The target is a 4-oxalocrotonate tautomerase-like domain-containing protein from bacteria; enzymes of this superfamily typically use an amino-terminal proline in catalysis. The binder is a nanobody, a single antibody domain that reaches its target through three loops, CDR1, CDR2 and CDR3. Residues are numbered sequentially along each chain shown.

Target sequence: MPILEVEIVGEPEAARRAGLARRLADEAGAVLGSGPQGTWARVRVLPAQDYAENGGGPGPGVRPVFVRLLLARHPETKELAELVRRLTEAVARQVDRPVENVHVIVEPPAAGRVAFGGELRT

Starting nanobody: QVQLVEYGGGSVQAGGYLRLSCVASGSTSSLYLMGWYRQAPGKERELVASISLLGSTNYADSVKGRFTISRDNAKNTVYLQMNSLKPEDTAVYYCAALTFASDEPNYWGQGTQVTVSS

Structure prediction before any mutation:
């Protein structure tokens, strides 16, 4: 069961914000090949004042989106790279930001690390 | 949803060859692994060969050098070329597919019988 946490630096436009979590869950689910309710997405907006880069910045066009992706298992590296590319494009499209602003952090696989409703995934 | 249909099973003498194919239809773009399992009577189903979206292959030790898996993503089809067949290769062969979302095969074909007579 894939889980996404999507953190968006700076408020999205109202038209893009409406229904965003649903669209991200649907798009990520299609990319990942989930059945219904098999991909979960959480969306958080981080105020721009709470994001910084060392040594100054961000520049005017830098509006990051951070995605944490939890998978049941990891594909081999080359397929994981292709998956991340597809997911990056899907997220960028839904948040209406350049792919260069979308950053995906792949979490360790879920087995032994995640419990659902009090039942540890093994 | 994805449907898998196997083709190419049959009977052959030891030392012969067969080519299996598996055609996937439906929402196939997310299929990370496709492959073949087999199950002989009274035995557990075992992996024979698998191939990833980008072509990485894995083979059971018992078939290495004799079987070759290949994948045509444009046709959503996976092939298993089985050469130098042995009576112990006799089994029902199942196509299977696994998406990026899963850690076990999501989809299975109906199976095709392969019989190798000595």
């Amino acid at each position: 069961m894939p889980i996404l946490e999507v953190e968006i630096v700076g408020e999205p436009e109202a038209a893009r914000r409406a229904g965003l979590a649903r669209r991200l869950a649907d798009e990520a689910g299609a990319v990942l090949g989930s059945g219904p309710q098999g991909t979960w997405a959480r969306v958080r907006v981080l105020p721009a004042q709470d994001y910084a880069e060392n040594g100054g910045g961000p520049g005017p066009g830098v509006r990051p989106v951070f995605v944490r992706l939890l998978l049941a298992r990891h594909p081999e590296t080359k397929e994981l790279a292709e998956l991340v590319r597809r997911l990056t494009e899907a997220v960028a499209r839904q948040v209406d930001r350049p792919v260069e602003n979308v950053h995906v952090i792949v979490e360790p696989p879920a087995a032994g690390r995640v419990a659902f409703g009090g039942e540890l995934r093994t | 949803q994805v449907q898998l249909v196997e083709y190419g099973g049959g009977s052959v003498q030891a030392g012969g060859y067969l080519r299996l194919s598996c055609v996937a239809s439906g929402s196939t773009s997310s299929l990370y692994l496709m492959g073949w399992y087999r199950q002989a009577p009274g035995k557990e189903r075992e992996l024979v060969a698998s191939i990833s979206l980008l072509g990485s292959t894995n083979y059971a030790d018992s078939v290495k050098g004799r079987f070759t898996i290949s994948r045509d993503n444009a046709k959503n089809t996976v092939y298993l070329q089985m050469n130098s067949l042995k009576p112990e290769d006799t089994a029902v062969y199942y196509c299977a597919a696994l998406t990026f979302a899963s850690d076990e095969p999501n989809y299975w074909g109906q199976g095709t019988q392969v019989t190798v007579s000595s």

The site on the target combines helical residues (Val31, Leu32, Lys78, Glu79, Glu82, Leu83, Arg86) with loop residues (Met1, Pro2 and the stretches Gly33–Ser34 and Leu71–Glu76). It is a mixed surface: greasy patches beside acidic and basic side chains. In the starting model, the binder's Phe100 and Ala101 cover Leu32, Tyr32 and Leu54 rest against Glu79, and Asp103 forms a salt bridge with target Arg121. Every structure and every verdict on binding here is computed; none has been measured.

Characterise the effect of S56T, in CDR2, on binding to the target.

Binding is predicted to be about unaltered, so the running best keeps Ser56. The serine hydrogen-bonds to target Glu76, while the threonine hydrogen-bonds to Lys78 instead. Both residues are small and carry a hydroxyl, which probably explains why little changes.

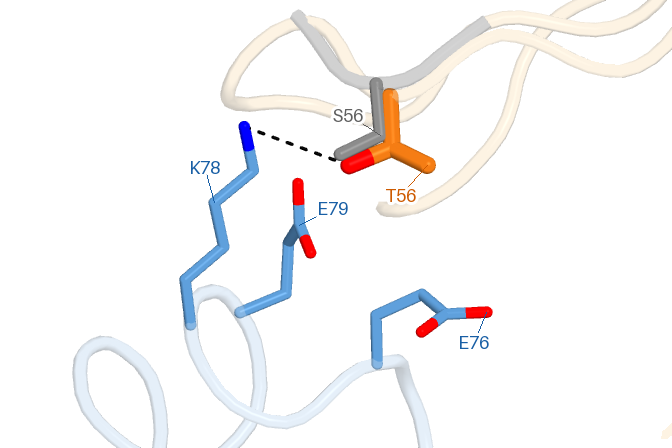
Close-up of S56T, with the old side chain in gray, the new one in orange and the target's Glu76, Lys78 and Glu79 in blue. In every panel, a dashed line is a polar contact in that particular model; the text counts only contacts that most of the models share.

Were the binder to carry Y32W, in CDR1, how would it fare against the target relative to the running best?

Likely better, the model predicts, and Trp32 is carried forward. Tyr32 lies against target Pro75 and Glu79 and its side chain hydrogen-bonds to the backbone of Glu76. Trp32 gives up that hydrogen bond but keeps both packing contacts, and the backbone of the binder's Asp103 gains a hydrogen bond to Arg73. The larger aromatic surface plausibly outweighs the lost polar contact.

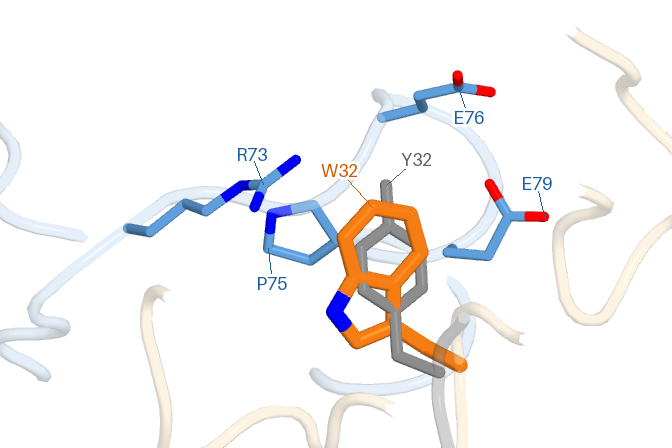
Close-up of Y32W with the target's Arg73, Pro75, Glu76 and Glu79.

Does S56W make this binder a weaker binder of the target?

Yes, far weaker by prediction, and Ser56 stays. In the running best, Ser56 hydrogen-bonds to target Glu76 and Lys78. Trp56 loses both bonds and only grazes Glu79. A bulky, mostly nonpolar ring is probably a poor match for these charged neighbours.

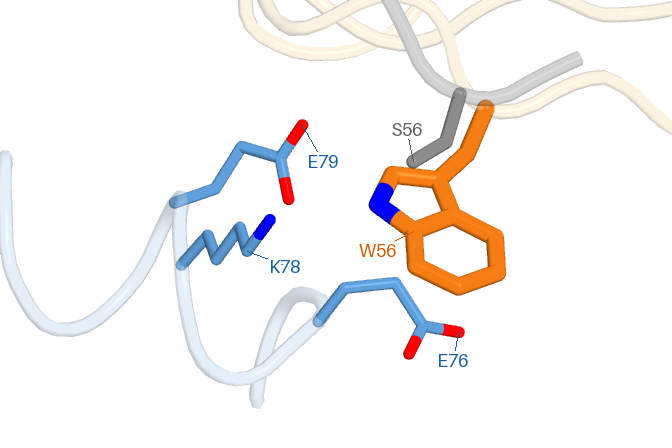
Close-up of S56W with the target's Glu76, Lys78 and Glu79.

Characterise the effect of W32N on binding to the target.

Binding is predicted to suffer, so Trp32 remains in the running best. The tryptophan rests on both Pro75 and Glu79 of the target; the asparagine reaches only Glu79. The likely reason is that a small polar side chain cannot replace the broad aromatic surface that covers the proline.

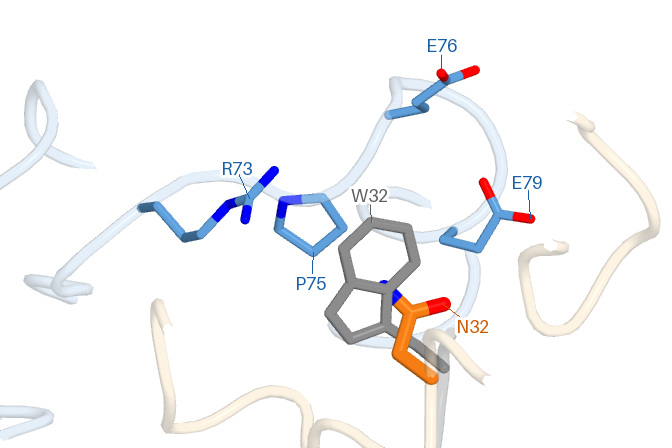
Close-up of W32N with the target's Arg73, Pro75, Glu76 and Glu79.

Were the binder to carry L33A, at the neighbouring CDR1 position, how would it fare against the target relative to the running best?

Likely far worse, according to the model, and Leu33 is kept. Yet Leu33 only brushes target Arg73. Ala33 touches nothing steadily, while Trp32 gains packing against Arg73. The contacts do not account for so large a drop; Leu33 may matter mainly by supporting the binder's own loops.

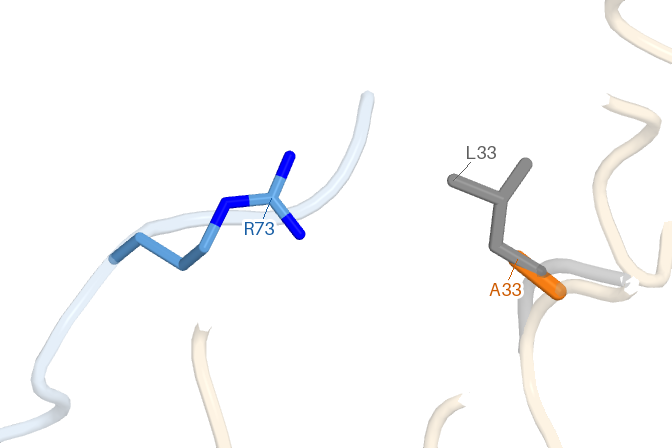
Close-up of L33A with the target's Arg73.

Does the combination of T28V and W32Y in CDR1 with T99G in CDR3 make this binder a weaker binder of the target?

Yes, much weaker as modelled, and none of the three mutations is kept. Position 28 has no steady target contact before or after. Tyr32 still lies against Pro75 and Glu79. Thr99 packs against target Gly33, whereas Gly99 merely skims Leu32, and Asp103 loses its backbone hydrogen bond to Arg73. Removing the side chain at 99 may contribute, but the round cannot separate the three changes.

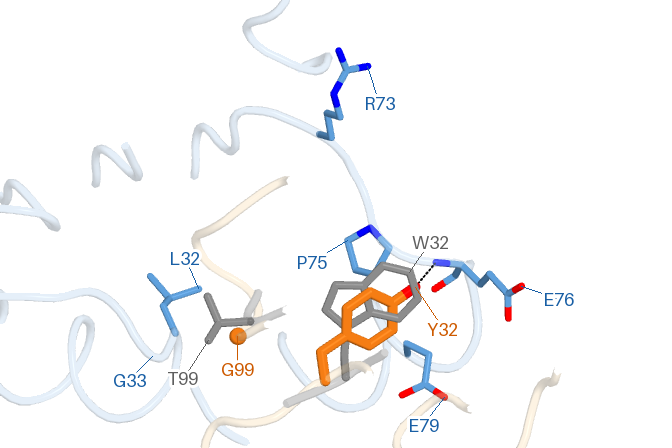
Close-up of W32Y and T99G with the target's Leu32, Gly33, Arg73, Pro75, Glu76 and Glu79.

Characterise the effect of S29W, in CDR1, on binding to the target.

Binding is predicted to suffer, and Ser29 stays. The backbone of Ser29 hydrogen-bonds to target Arg86. Trp29 packs against that same arginine, but the hydrogen bond is gone. The added bulk probably disturbs a position that works through its backbone.

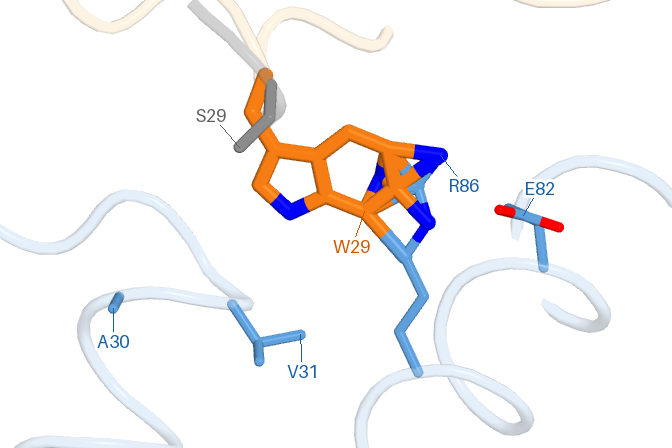
Close-up of S29W with the target's Ala30, Val31, Glu82 and Arg86.

Were the binder to carry L54G, in CDR2, how would it fare against the target relative to the running best?

Likely far worse, the prediction says, so Leu54 is retained. Leu54 covers Lys78 and Glu79 of the target and hydrogen-bonds to both through its backbone. Gly54 keeps only the backbone bond to Glu79, and new packing of Trp32 on Arg73 does not make up the difference. With no side chain, glycine cannot supply the lost hydrophobic cover, the likeliest cause of the drop.

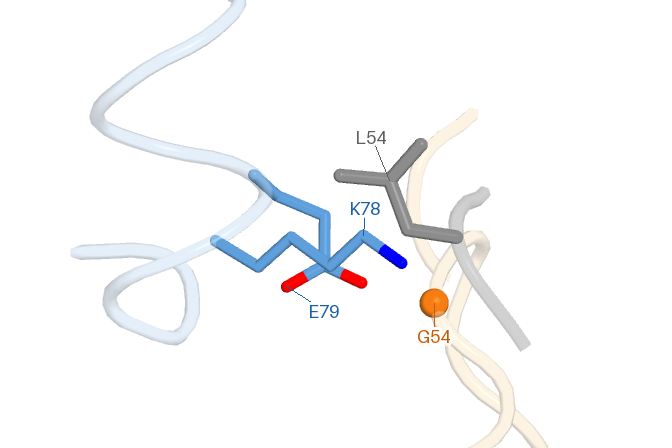
Close-up of L54G with the target's Lys78 and Glu79.

Does the combination of W32Y in CDR1, L53V in CDR2 and A101S in CDR3 make this binder a weaker binder of the target?

Yes, far weaker in the model's judgement, and the running best is unchanged. Several polar contacts actually appear: Tyr32 bonds to the backbone of Glu76, Ser101 to that of Gly33 and Thr99 to that of Leu32. Against this, Val53 packs on Glu79 but lacks Leu53's backbone hydrogen bond to it, Ser52 no longer packs there, and Asp103 loses its backbone bond to Arg73. Extra hydrogen bonds evidently do not guarantee a better prediction, and no single mutation can be blamed.

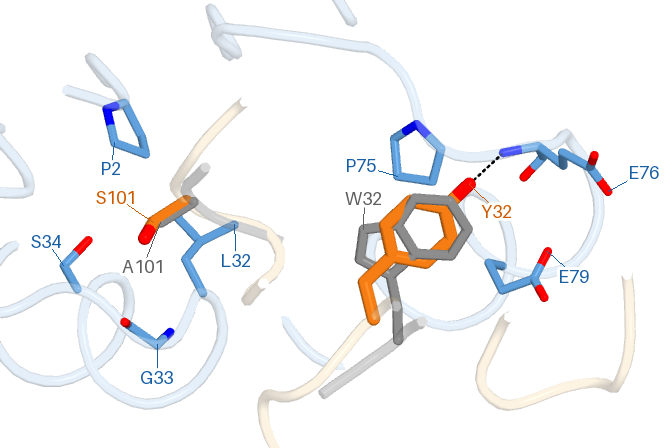
Close-up of A101S and W32Y with the target's Pro2, Leu32, Gly33, Ser34, Pro75, Glu76 and Glu79.

Characterise the effect of L54F and S56K in CDR2, together with D103A in CDR3, on binding to the target.

Binding is predicted to improve, and all three mutations are carried forward. Phe54 lies over Lys78 and Glu79 as Leu54 does, and extends to Glu82, though it keeps only the backbone hydrogen bond to Glu79. Lys56 forms a salt bridge with Glu76, a natural pairing of opposite charges. Ala103 gives up Asp103's salt bridge with Arg121 and its packing on Ala72 and Arg73, but keeps the backbone bond to Arg73, which the binder's Leu98 now packs against. The gain belongs to the set, not to any one member.

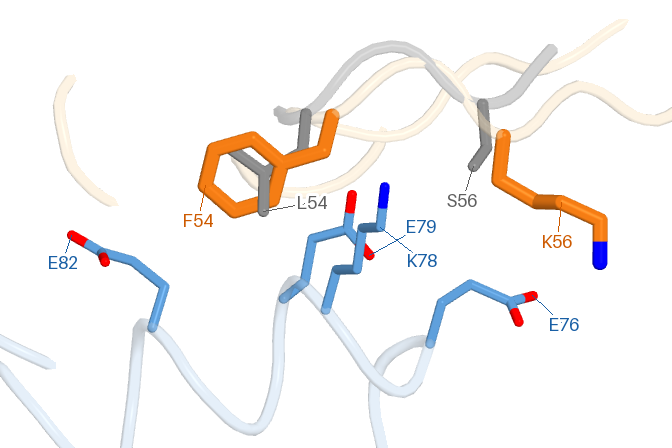
Close-up of L54F and S56K with the target's Glu76, Lys78, Glu79 and Glu82.

Were the binder to carry S52N in CDR2 with L98K and S102P in CDR3, how would it fare against the target relative to the running best?

Likely far worse, as computed, and all three are dropped. The model finds no placement it trusts, so no new contacts can be read. Before the change, Ser52 hydrogen-bonds to Glu79 and packs on it, Leu98 rests on Arg73, and Ser102 brushes Ala72 and Arg73. Bringing a positive lysine near Arg73 may well hurt, but the mutations are not separated.

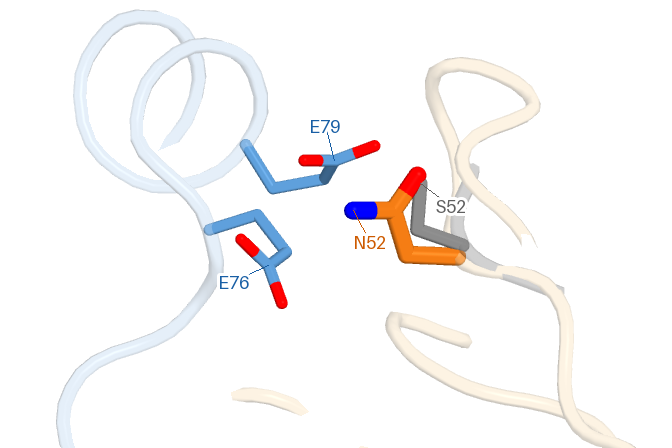
Close-up of S52N, laid onto the earlier design's pose, with the target's Glu76 and Glu79.

Does the combination of L33D in CDR1, K56R in CDR2 and L98Q in CDR3 make this binder a weaker binder of the target?

Yes, far weaker by prediction, and the running best stands. Again the binder's placement is unreliable, so the fate of Lys56's salt bridge with Glu76 and of Leu98's packing on Arg73 is unknown. K56R preserves positive charge, while the other two replace greasy side chains with polar ones; those losses are plausible culprits, though unproven.

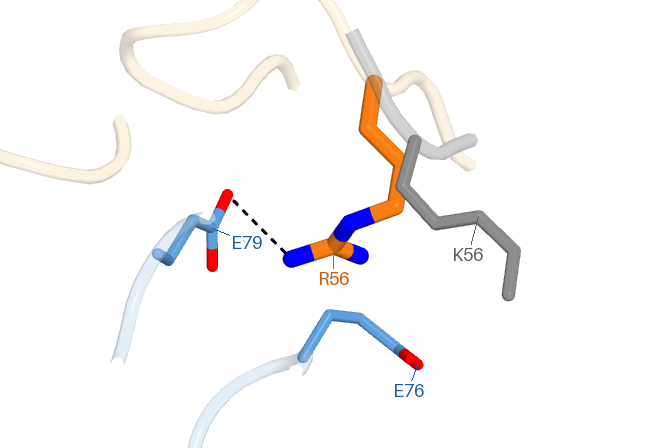
Close-up of K56R with the target's Glu76 and Glu79.

Characterise the effect of L53F in CDR2, with L98I and A103V in CDR3, on binding to the target.

Binding is predicted to suffer badly, and none of the three is kept. Phe53 retains both the packing and the backbone hydrogen bond that Leu53 makes with Glu79. Ile98 only skims Arg73, where Leu98 packs against it. Val103 packs on Ala72 and Arg73 but loses Ala103's backbone bond to Arg73. The altered contacts around Arg73 may contribute, without showing which mutation matters most.

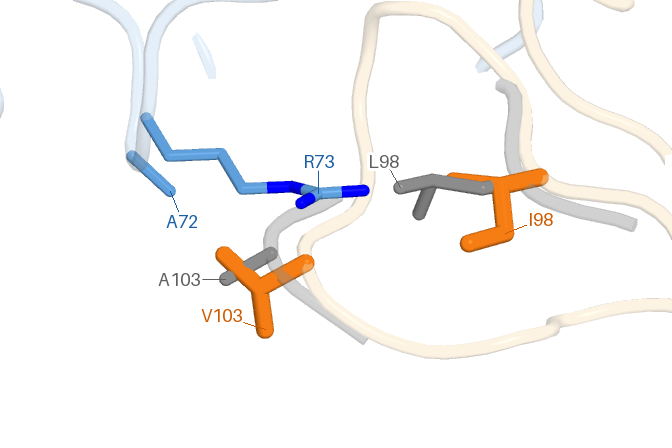
Close-up of A103V and L98I with the target's Ala72 and Arg73.

Were the binder to carry L33I, in CDR1, how would it fare against the target relative to the running best?

Likely far worse, the model suggests, so Leu33 stays. Both residues just graze Arg73. Elsewhere Trp32 gains packing on His74, Ala103 gains packing on Arg73 and Thr99 gains a hydrogen bond to the backbone of Leu32, while Ser52 loses packing on Glu79 and Leu98 loses it on Arg73. This mixed exchange does not clearly explain the size of the drop. Since isoleucine is as greasy as leucine, side-chain shape is probably important here.

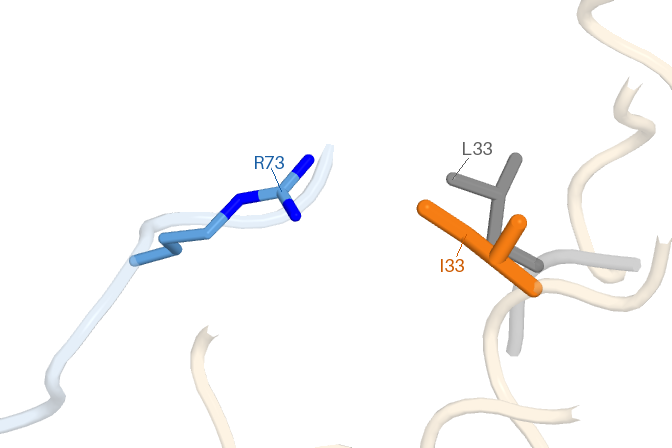
Close-up of L33I with the target's Arg73.

Does the combination of S30P and L33A in CDR1 with A103E in CDR3 make this binder a weaker binder of the target?

Yes, much weaker in the prediction, and the running best is untouched. The modelled placement cannot be trusted, so only the old contacts are legible: Ser30 skims Val31, Leu32 and Gly33, Leu33 brushes Arg73, and Ala103 bonds to Arg73 through its backbone. L33A alone is already predicted to be very costly in an earlier background, so it may account for much of this result; the other two remain unresolved.

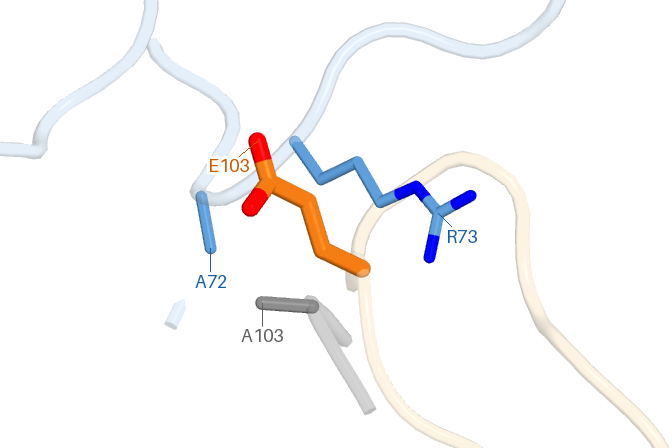
Close-up of A103E, laid onto the earlier design's pose, with the target's Ala72 and Arg73.

Characterise the effect of S30Y and L33A in CDR1, with L53M in CDR2, on binding to the target.

Binding is predicted to suffer severely, and all three are set aside. Tyr30 does gain packing on Gly33, Thr99 a hydrogen bond to the backbone of Leu32, and Ala103 packing on Arg73. But Ala33 has no steady contact, and the backbones of Met53 and Phe54 both lose their hydrogen bonds to Glu79. L33A is again a likely contributor, not a proven sole cause.

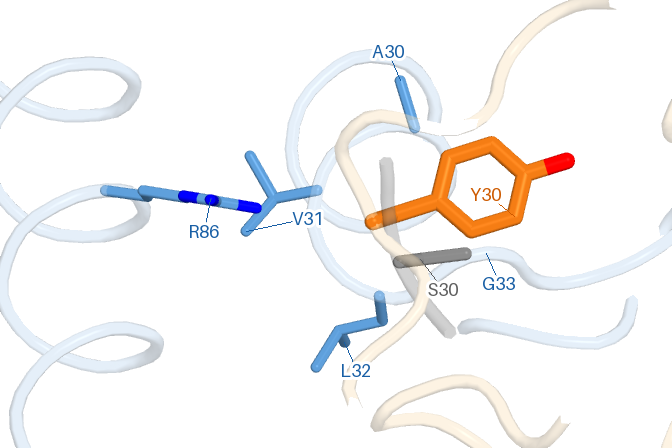
Close-up of S30Y with the target's Ala30, Val31, Leu32, Gly33 and Arg86.

Were the binder to carry G55L, in CDR2, how would it fare against the target relative to the running best?

Likely about on par, by prediction, and Gly55 is kept. Glycine and leucine alike make only marginal contact with Glu79. The added greasy side chain seems to find no surface to cover, which fits the flat result.

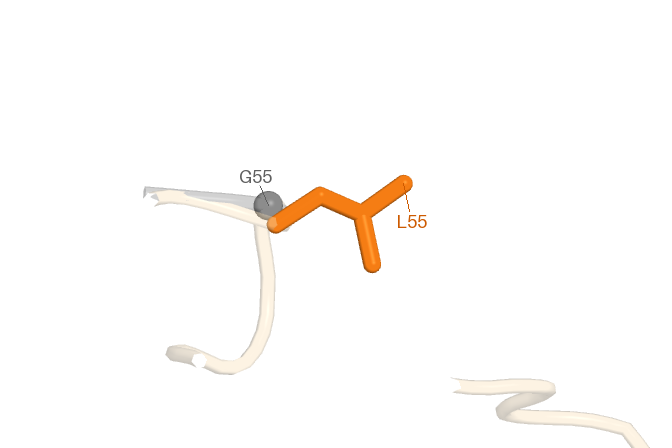
Close-up of G55L, where no target residue is close enough to be drawn.

Does S102E, in CDR3, make this binder a weaker binder of the target?

No, binding is predicted to be about unchanged, and Ser102 remains. Both side chains only skim Ala72 and Arg73. A negative charge could in principle suit Arg73, but the contact is probably too slight for it to matter.

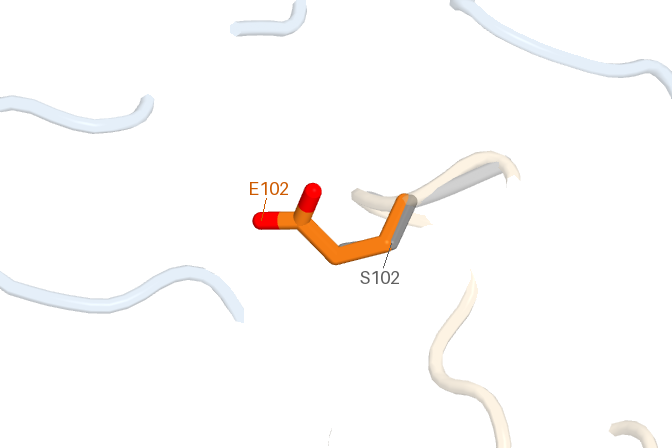
Close-up of S102E, where no target residue is close enough to be drawn.

Which design finishes as the overall best? It is the one carrying Y32W, L54F, S56K and D103A, predicted to be far better than the starting nanobody, with a confidently modelled interface.

Final nanobody: QVQLVEYGGGSVQAGGYLRLSCVASGSTSSLWLMGWYRQAPGKERELVASISLFGKTNYADSVKGRFTISRDNAKNTVYLQMNSLKPEDTAVYYCAALTFASAEPNYWGQGTQVTVSS

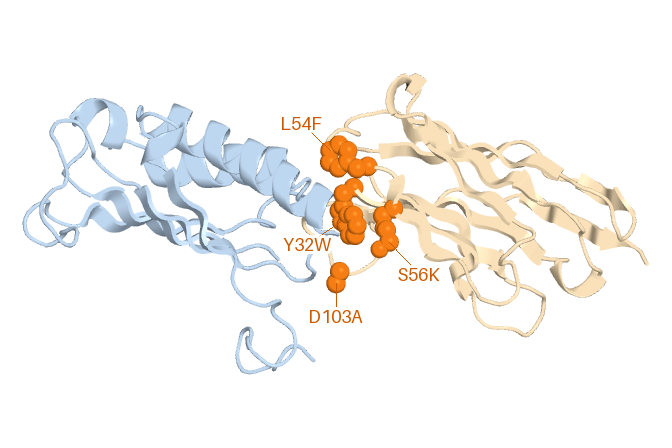
The whole final complex, with the target in pale blue, the binder in pale orange and the side chains that differ from the start as orange spheres.

What, then, does this target want from a binder? The predictions favor a broad aromatic at position 32, set against Pro75 and Glu79: tryptophan ranks above tyrosine, and asparagine falls behind. They favor leucine at 33, where alanine and isoleucine each fail alone despite its slight target contact. Position 54 needs a sizeable hydrophobic side chain over Lys78 and Glu79; glycine is very costly, while phenylalanine is supported only as part of a successful set. Position 56 faces Glu76 and suits a small hydroxyl or, within that same set, a lysine; tryptophan is best avoided, and arginine is untested on its own.

Ser29 is better left small, since its backbone meets Arg86. Phe100 and Ala101 hold Leu32 in the final model; Phe100 is never varied, and Ala101 only within a losing set. Changes at 52, 53, 98 and 99 also appear only in losing combinations, so keeping Ser52, Leu53, Leu98 and Thr99 is the cautious choice, not a proven need. At 103, alanine is acceptable within the successful set, so the salt bridge with Arg121 does not look essential. Positions 55 and 102 tolerate the single changes tried, but offer little to gain. Above all, the predictions favor matching greasy surface and charge to this mixed site over simply collecting more contacts.